The starting design is a 78-residue minibinder, modelled with two of its strands and a helix lying against a cupin domain-containing protein from Pseudomonadota. The structures here are computed, and every verdict on binding comes from a prediction about the interface rather than a measurement.

Target: MALQHAQSGEIIRPLSAEPQAELRSQALVSTPSLEIMRLVLKAGHVVPSHAVAGPITIHCLQGVIEVQAEGRWQRLHNNELMYLAENAEHALQVIADTVTLVTIQRLPRGF

Starting design: GALYYIKVDAEVTKKSDNIYTVKVTVTDYDGNVYEKEDEYNADEDLGFVMFRFEDENGNRNSVFILEDWIFDHAAKAR

In silico complex, binder last:
């Protein structure tokens, strides 16, 4: 296993790195039905408009990001979370250096 | 609508200092294969590369290849 993902029942500490390692963007959980990504992004970073085939949450743990969805930009601060439905177009702009969790439910074919 | 996939394969090649070529291959449930390639510049601290896929019917999905994965797999490809 090249990357270590959390197993069922393990505690994830998204703001902590292994000793003598820096926080990086990485998958914390990756299963056929669920992805949890930690994004570590600097102010000024832009993720252009896109959609994901499943509902998502965008959870700002640290910093400030803006999310464009449903025709408007909305700002997320520490410990604020946004839910987006499957196929909702969205873009992201980092306002202050962030650690953000993105959780994706992977939907099977036929929805 | 949504473009659902059953398989995502990714490859990374170190092109030069701090520049990586990342190739993603997606297979959908009908067996169609989609490929895209982009560069990741570690000096820009971008954290990931995003690939957007769309089929002929306008169904879409996105795949994210995270920096930690890129570094890990480039080291092993040596």
């Amino acid at each position: 296993m090249a990357l270590q993902h959390a197993q069922s029942g393990e505690i994830i500490r998204p703001l902590s790195a292994e000793p003598q390692a820096e926080l990086r963007s990485q998958a914390l959980v990756s299963t056929p039905s669920l992805e949890i990504m930690r994004l570590v992004l600097k102010a000024g970073h832009v993720v252009p408009s896109h959609a994901v085939a499943g509902p998502i949450t965008i959870h700002c743990l640290q910093g400030v990001i803006e999310v464009q969805a449903e025709g408007r930009w909305q700002r997320l601060h520490n410990n604020e979370l946004m839910y987006l439905a499957e196929n909702a177009e969205h873009a992201l702009q980092v306002i202050a250096d962030t650690v953000t969790l993105v959780t994706i439910q992977r939907l099977p074919r036929g929805f | 609508g949504a473009l659902y996939y059953i398989k995502v394969d990714a490859e990374v090649t170190k092109k030069s200092d701090n520049i990586y070529t990342v190739k993603v291959t997606v297979t959908d449930y009908d067996g169609n294969v989609y490929e895209k390639e982009d560069e990741y510049n570690a000096d820009e601290d971008l954290g990931f590369v995003m690939f957007r896929f769309e089929d002929e019917n306008g169904n879409r999905n996105s795949v994210f290849i995270l920096e930690d994965w890129i570094f890990d797999h480039a080291a092993k490809a040596r």

The binder's Phe48, Met50, Phe64 and Leu66 cover a largely nonpolar patch that includes the target's Met37, Leu39 and Val47. Binder Ser62 pairs backbone to backbone with target Ala51, and the helix rests near the target's N-terminus. Each variant below swaps binder residues in the working design, the best one so far.

We begin with aspartate in place of Glu67 and tyrosine in place of Phe71. In the helix, Glu67 grazes target Arg24 and Ser25, and Phe71 leans on that arginine. The binder's predicted hold on the target is far weaker. No reliable pose emerges, so the contacts cannot tell us which swap matters, and neither is kept.

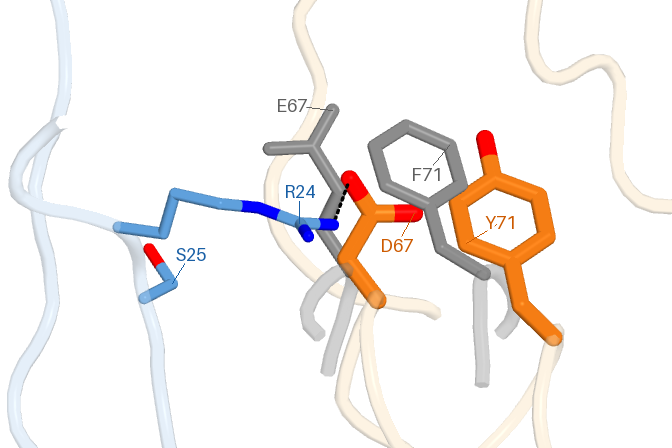
Asp67 and Tyr71 with target Arg24 and Ser25; in the close-ups, old side chains are gray, new ones orange and target residues blue. These views use one predicted model apiece and draw its polar contacts as dashes; a bond that most other predictions lack is treated as absent in the text.

Next comes phenylalanine in place of Tyr29, a loop residue with no steady target contact. Predicted binding stays about where it was. Phe29 meets target Pro108 and Phe111, but these contacts apparently add little, and Tyr29 stays.

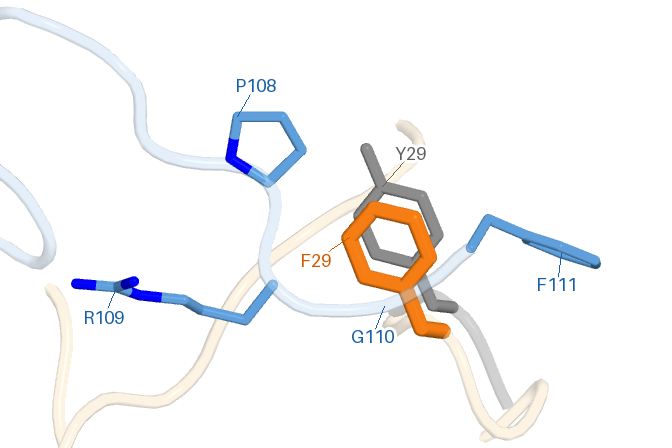
Phenylalanine in place of Tyr29, with target Pro108 through Phe111.

Glycine in place of Leu46 removes a loop side chain that rests against target His45. The consequence is a predicted gain in binding. Gly46 only brushes target Val40, Leu41 and His45, and binder Asp45 loses its salt bridge to target Lys42, while binder Tyr4 gains contact with target Glu86. Glycine's small size and flexible backbone may let the binder settle more comfortably. This becomes the working design.

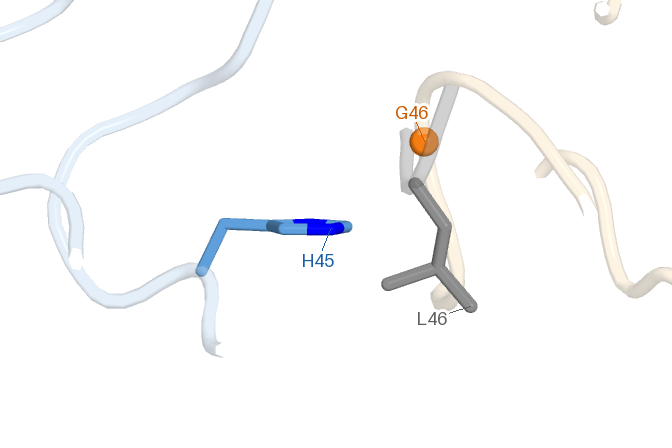
Glycine in place of Leu46, beside target His45.

The following variant has methionine in place of Gly46 and aspartate in place of Leu66. Gly46 skims the target, whereas Leu66 sits on a strand against target Ser25, Gln26, Ala27 and Met37. All told, it is predicted to bind far more weakly and is dropped. The model cannot place it with confidence. Burying a charge where leucine sat is probably costly, though renewed bulk at 46 may contribute.

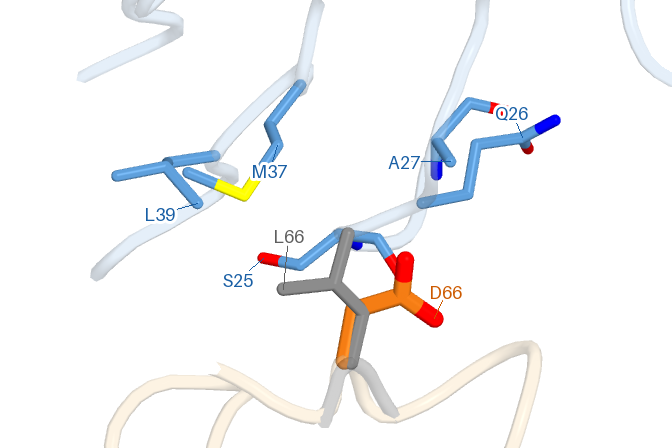
Aspartate in place of Leu66, laid onto the earlier pose, with target Ser25 to Ala27, Met37 and Leu39.

Now glutamate goes in place of Ser62, Leu66 and Asp68. Ser62 hydrogen-bonds to the backbone of target Ala51, Leu66 covers target Ala27 and Met37, and Asp68 forms a salt bridge with target Arg24. Of the two, the working design is by far the better predicted binder, and it stands. The variant has no dependable pose. Charge at 66 is again a suspect, as is crowding at 62.

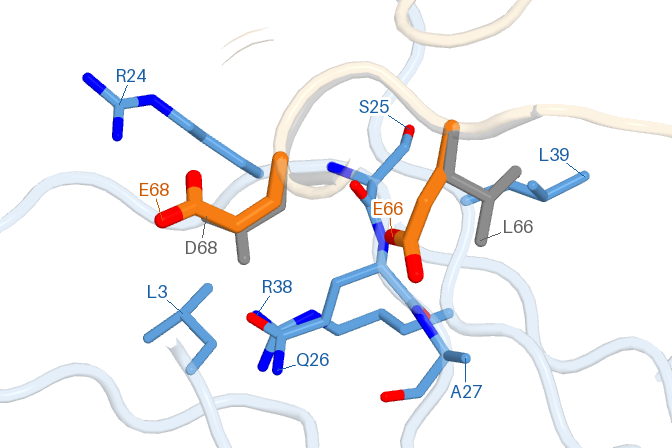
Glutamate in place of Leu66 and Asp68, laid onto the earlier pose, with target Leu3, Arg24 to Ala27, Arg38 and Leu39.

Consider phenylalanine in place of Leu3, leucine in place of Phe48 and glutamate in place of Arg60. Binder Leu3 grazes target Ala53, Phe48 covers target Leu39, Leu41 and Val47, and Arg60 pairs with target Glu89. Predicted affinity comes out essentially flat. Phe3 still only grazes, and Leu48 keeps just target Leu39. Glu60 sits near the like charge of target Glu89 but hydrogen-bonds to the backbone of target Ala51. Gains and losses may cancel, or these positions may be forgiving. None of the swaps is carried forward.

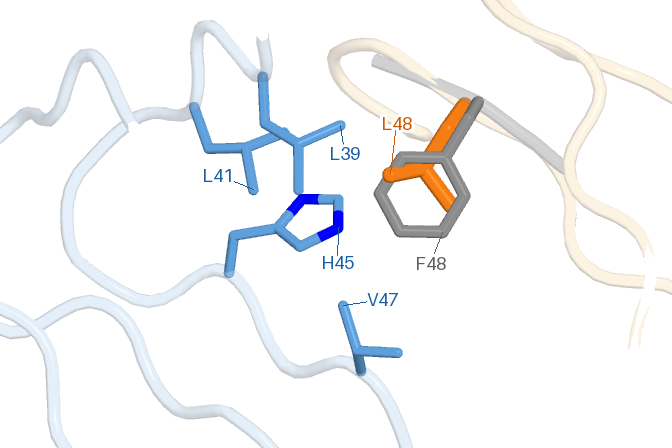
Leucine in place of Phe48, with target Leu39, Leu41, His45 and Val47.

Another variant puts leucine in place of Val8, which has no steady target contact, and phenylalanine in place of Leu66, which lies over target Ser25 to Ala27 and Met37. The predicted hold on the target is stronger. Leu8 stays out of contact, while Phe66 keeps leucine's partners and also reaches target Leu39. New hydrogen bonds link binder Gly46 to target Ser25 and binder Asn61 to target Arg106, although binder Phe48 loses some packing. The ring plausibly fills the nonpolar patch better, but it is not tested apart from Leu8. Both join the working design.

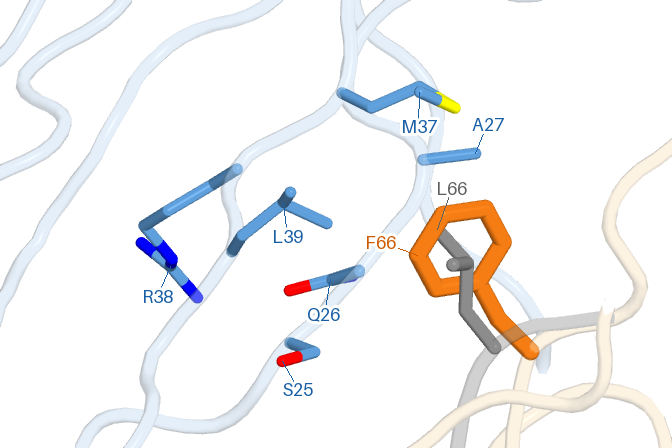
Phenylalanine in place of Leu66, with target Ser25 to Ala27 and Met37 to Leu39.

Then come phenylalanine in place of Tyr40, valine in place of Phe64 and tyrosine in place of Phe66. Tyr40 brushes target Arg24, Phe64 contacts target Met37 and Ile104, and Phe66 spans the patch from target Ser25 to Leu39. Here predicted binding gets much worse. Phe40 has no steady contact, and Val64 falls short of target Ile104. Tyr66 hydrogen-bonds to target Glu35 but loses target Ser25 and Leu39, and the hydrogen bonds to target Arg106 vanish. A new polar contact seemingly cannot repay the lost fit, and the swaps are discarded.

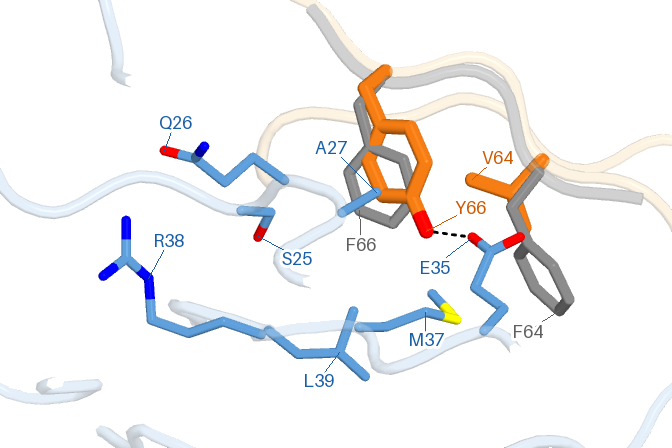
Tyrosine in place of Phe66 and valine in place of Phe64, with target Ser25 to Ala27, Glu35 and Met37 to Leu39.

Glutamine now goes in place of Tyr4, Gly46 and Met50. Tyr4 nestles among target Ala53, Glu86 and Leu107 to Arg109, hydrogen-bonding to the glutamate. Gly46 bonds through its backbone to target Ser25, and Met50 lies across target Val47, Pro48 and His50. The result is a large predicted loss, so the working design remains. Gln4 hydrogen-bonds to the backbone of target Leu107, Gln46 adds contacts around target Lys42, and Gln50 hydrogen-bonds to target His50. Yet the packing at 4 and 50 is gone, as are the bonds to target Arg106, which may explain the decline.

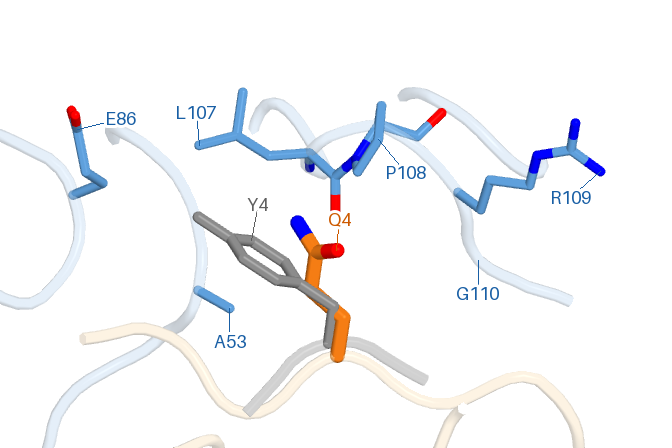
Glutamine in place of Tyr4, with target Ala53, Glu86 and Leu107 to Gly110.

Lysine in place of Tyr5 changes a loop residue that lightly touches target Glu35 and Arg106. On balance, the variant is predicted to bind no differently. Lys5 meets target Pro32 and other binder residues pick up target Phe111, while binder Tyr4 loses its hydrogen bond to target Glu86. It looks like an even trade, and Tyr5 stays.

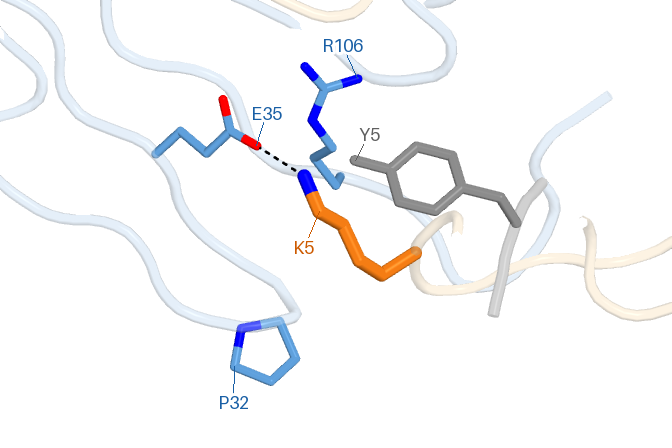
Lysine in place of Tyr5, the old binder laid onto the new pose, with target Pro32, Glu35 and Arg106.

Tyrosine in place of Arg52 replaces a strand residue that hydrogen-bonds to the backbone of target Ser49 and leans on target His50. Neither this variant nor the working design is clearly the better predicted binder. Tyr52 rests against target His50 and Ala51 and hydrogen-bonds to target Glu89, so a different large side chain with a polar tip seems able to serve. Arg52 is retained.

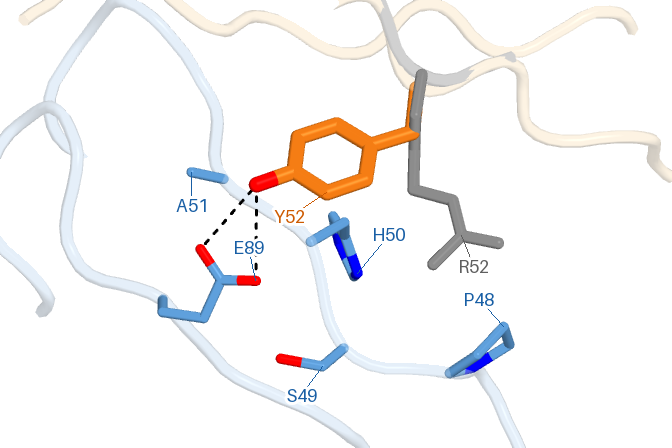
Tyrosine in place of Arg52, with target Pro48 to Ala51 and Glu89.

We turn to arginine in place of Glu67, which in the working design forms a salt bridge with target Arg24. Predicted affinity falls sharply. Arg67 brings positive charge up against that arginine, and hydrogen bonds to target Ser25 and Arg106 disappear elsewhere. This swap stands alone, so the loss belongs to position 67, most likely because attraction has become repulsion. Glu67 stays.

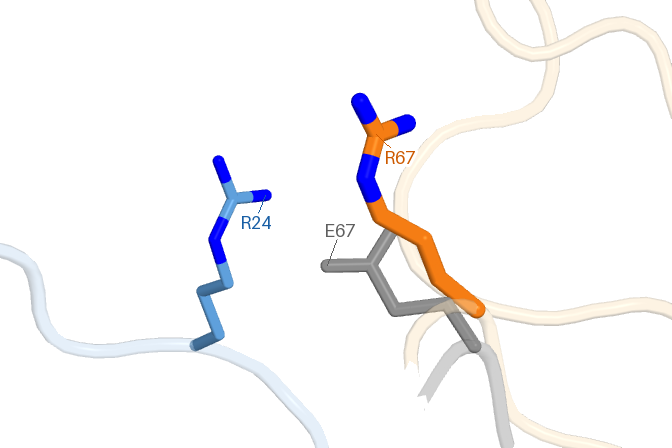
Arginine in place of Glu67, beside target Arg24.

The next variant carries proline in place of Ser62, phenylalanine in place of Trp69 and tyrosine in place of Phe71. Ser62 hydrogen-bonds to target Ala51 and Arg106 and touches target His50. Trp69 rests on target Leu3, and Phe71 now has no steady contact. The modelled hold is far weaker, and the swaps are left behind. Pro62 contacts only target Val52, neither new ring engages the target, and binder Glu67 loses its salt bridge. Proline lacks both a backbone NH and serine's hydroxyl, so broken pairing is a likely contributor.

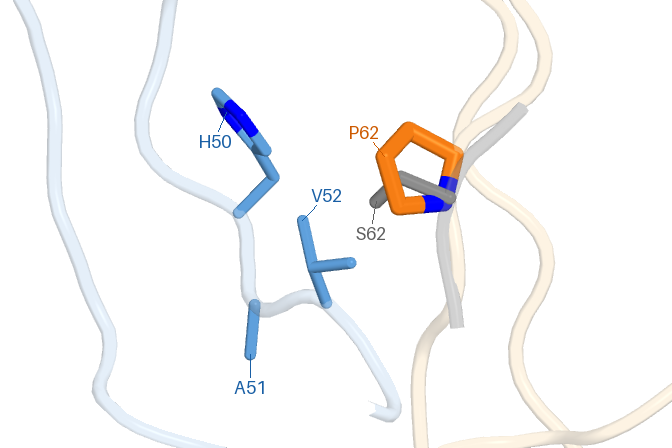
Proline in place of Ser62, with target His50, Ala51 and Val52.

Take glutamate in place of Met50, valine in place of Phe64 and phenylalanine in place of Glu67. The old residues cover target Val47, Pro48 and His50, contact target Met37 and Ile104, and pair with target Arg24, respectively. With these swaps, predicted binding gets far worse, and none is kept. No trustworthy pose is found. Each removes packing or a charge pair, so any could be responsible.

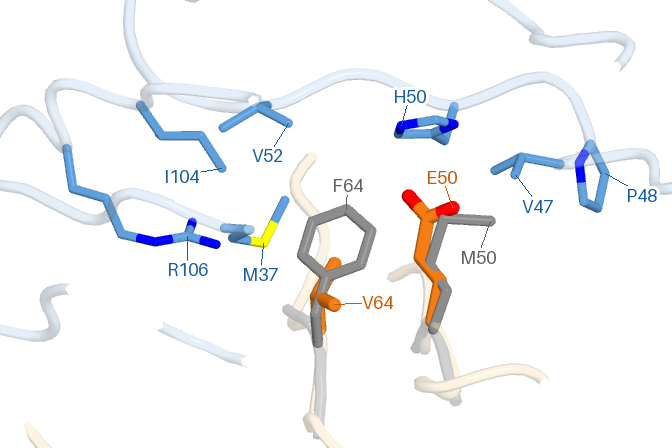
Valine in place of Phe64 and glutamate in place of Met50, laid onto the earlier pose, with target Met37, Val47, Pro48, His50, Val52, Ile104 and Arg106.

Now we have aspartate in place of Tyr4, glutamate in place of Tyr5 and isoleucine in place of Met50. Tyr4 sits between target Glu86 and the loop around target Pro108, Tyr5 skims target Glu35 and Arg106, and Met50 spans target Val47, Pro48 and His50. The outcome is a predicted loss. Asp4 has no steady contact, Glu5 grazes target Pro32, and Ile50 only brushes target Val47 and His50. New contacts with target Phe111 apparently fail to offset the missing packing and the lost bonds to target Arg106. The working design is unchanged.

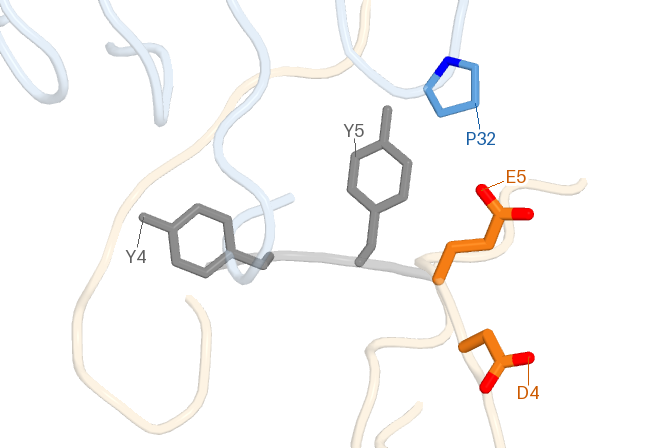
Aspartate in place of Tyr4 and glutamate in place of Tyr5, the old binder laid onto the new pose, with target Pro32.

Another combination is glutamate in place of Tyr5, glycine in place of Arg52 and glutamine in place of Glu67. Tyr5 lies lightly against target Glu35 and Arg106, Arg52 engages target Ser49 and His50, and Glu67 pairs with target Arg24. Overall, it is expected to bind more weakly and is set aside. The pose shifts, and none of the new residues holds a steady contact. Giving up the side chain at 52 and the charge at 67 plausibly loosens the binder.

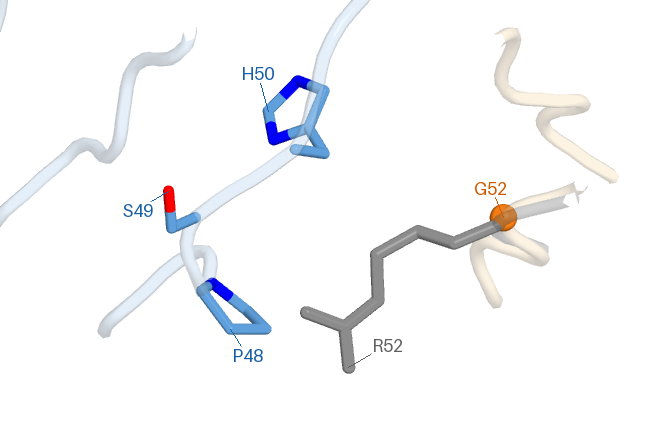
Glycine in place of Arg52, with target Pro48, Ser49 and His50.

We come to aspartate in place of Asn61 and glutamate in place of both Asp72 and His73. Asn61 touches target Ala53 and hydrogen-bonds to its backbone and to target Arg106. Asp72 and His73 only graze the target's N-terminus. Of the two designs, the variant is the better predicted binder. Asp61 keeps the target Ala53 contacts and forms a salt bridge with target Arg106. Glu72 settles against target Ala2 and Leu3, while Glu73 has no steady contact. Nearby, binder Tyr5 gains target Arg106 and Arg109 as binder Tyr4 lets go of target Pro108 and Arg109. The new charge pair is an appealing explanation, but no variant isolates it, and all three swaps are adopted.

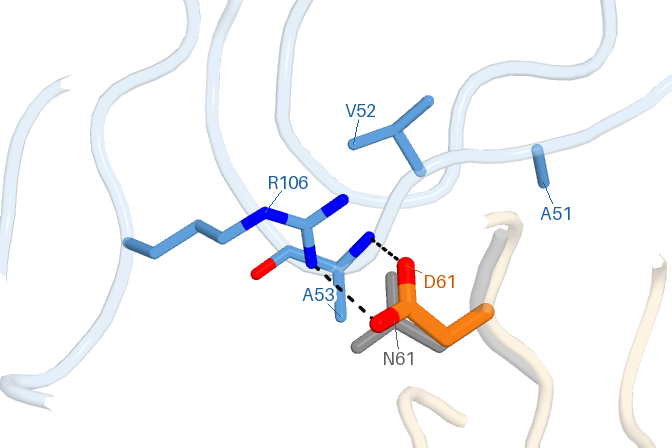
Aspartate in place of Asn61, with target Ala51 to Ala53 and Arg106.

That variant is the best overall, carrying Leu8, Gly46, Asp61, Phe66, Glu72 and Glu73. It is predicted to bind far better than the starting design, with a confidently modelled interface.

Final design: GALYYIKLDAEVTKKSDNIYTVKVTVTDYDGNVYEKEDEYNADEDGGFVMFRFEDENGNRDSVFIFEDWIFEEAAKAR

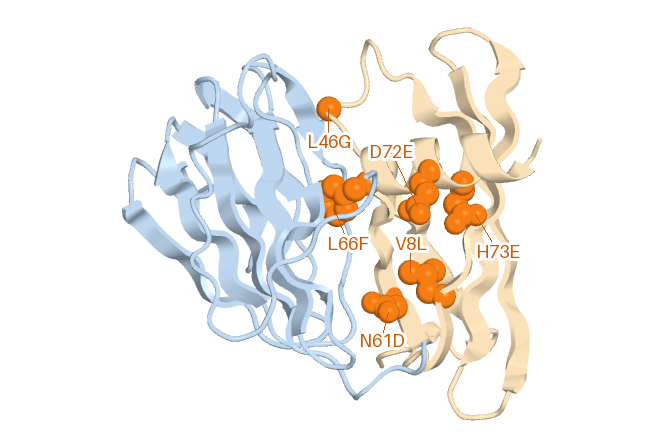
The whole final complex, with the target pale blue, the binder pale orange and the side chains that differ from the start as orange spheres.

For this target, the predictions favor a nonpolar center: phenylalanine at binder position 66 over target Ala27, Met37 and Leu39, phenylalanine at 64 against target Met37, and methionine at 50 across target Val47, Pro48 and His50. Around it, they favor glycine at 46, serine at 62 to pair with target Ala51, and tyrosine at 4 beside target Glu86. They also favor acidic residues facing the target's arginines, with Glu67 opposite Arg24 and, less certainly, Asp61 opposite Arg106. Position 52 accepts arginine or tyrosine, and 5 and 29 tolerate the single swaps tried.

The clearest thing to avoid is positive charge at 67. The predictions also disfavor charged or polar residues at 50 and 66, valine at 64, proline at 62 and smaller polar residues at 4, though those warnings all rest on variants with several swaps at once.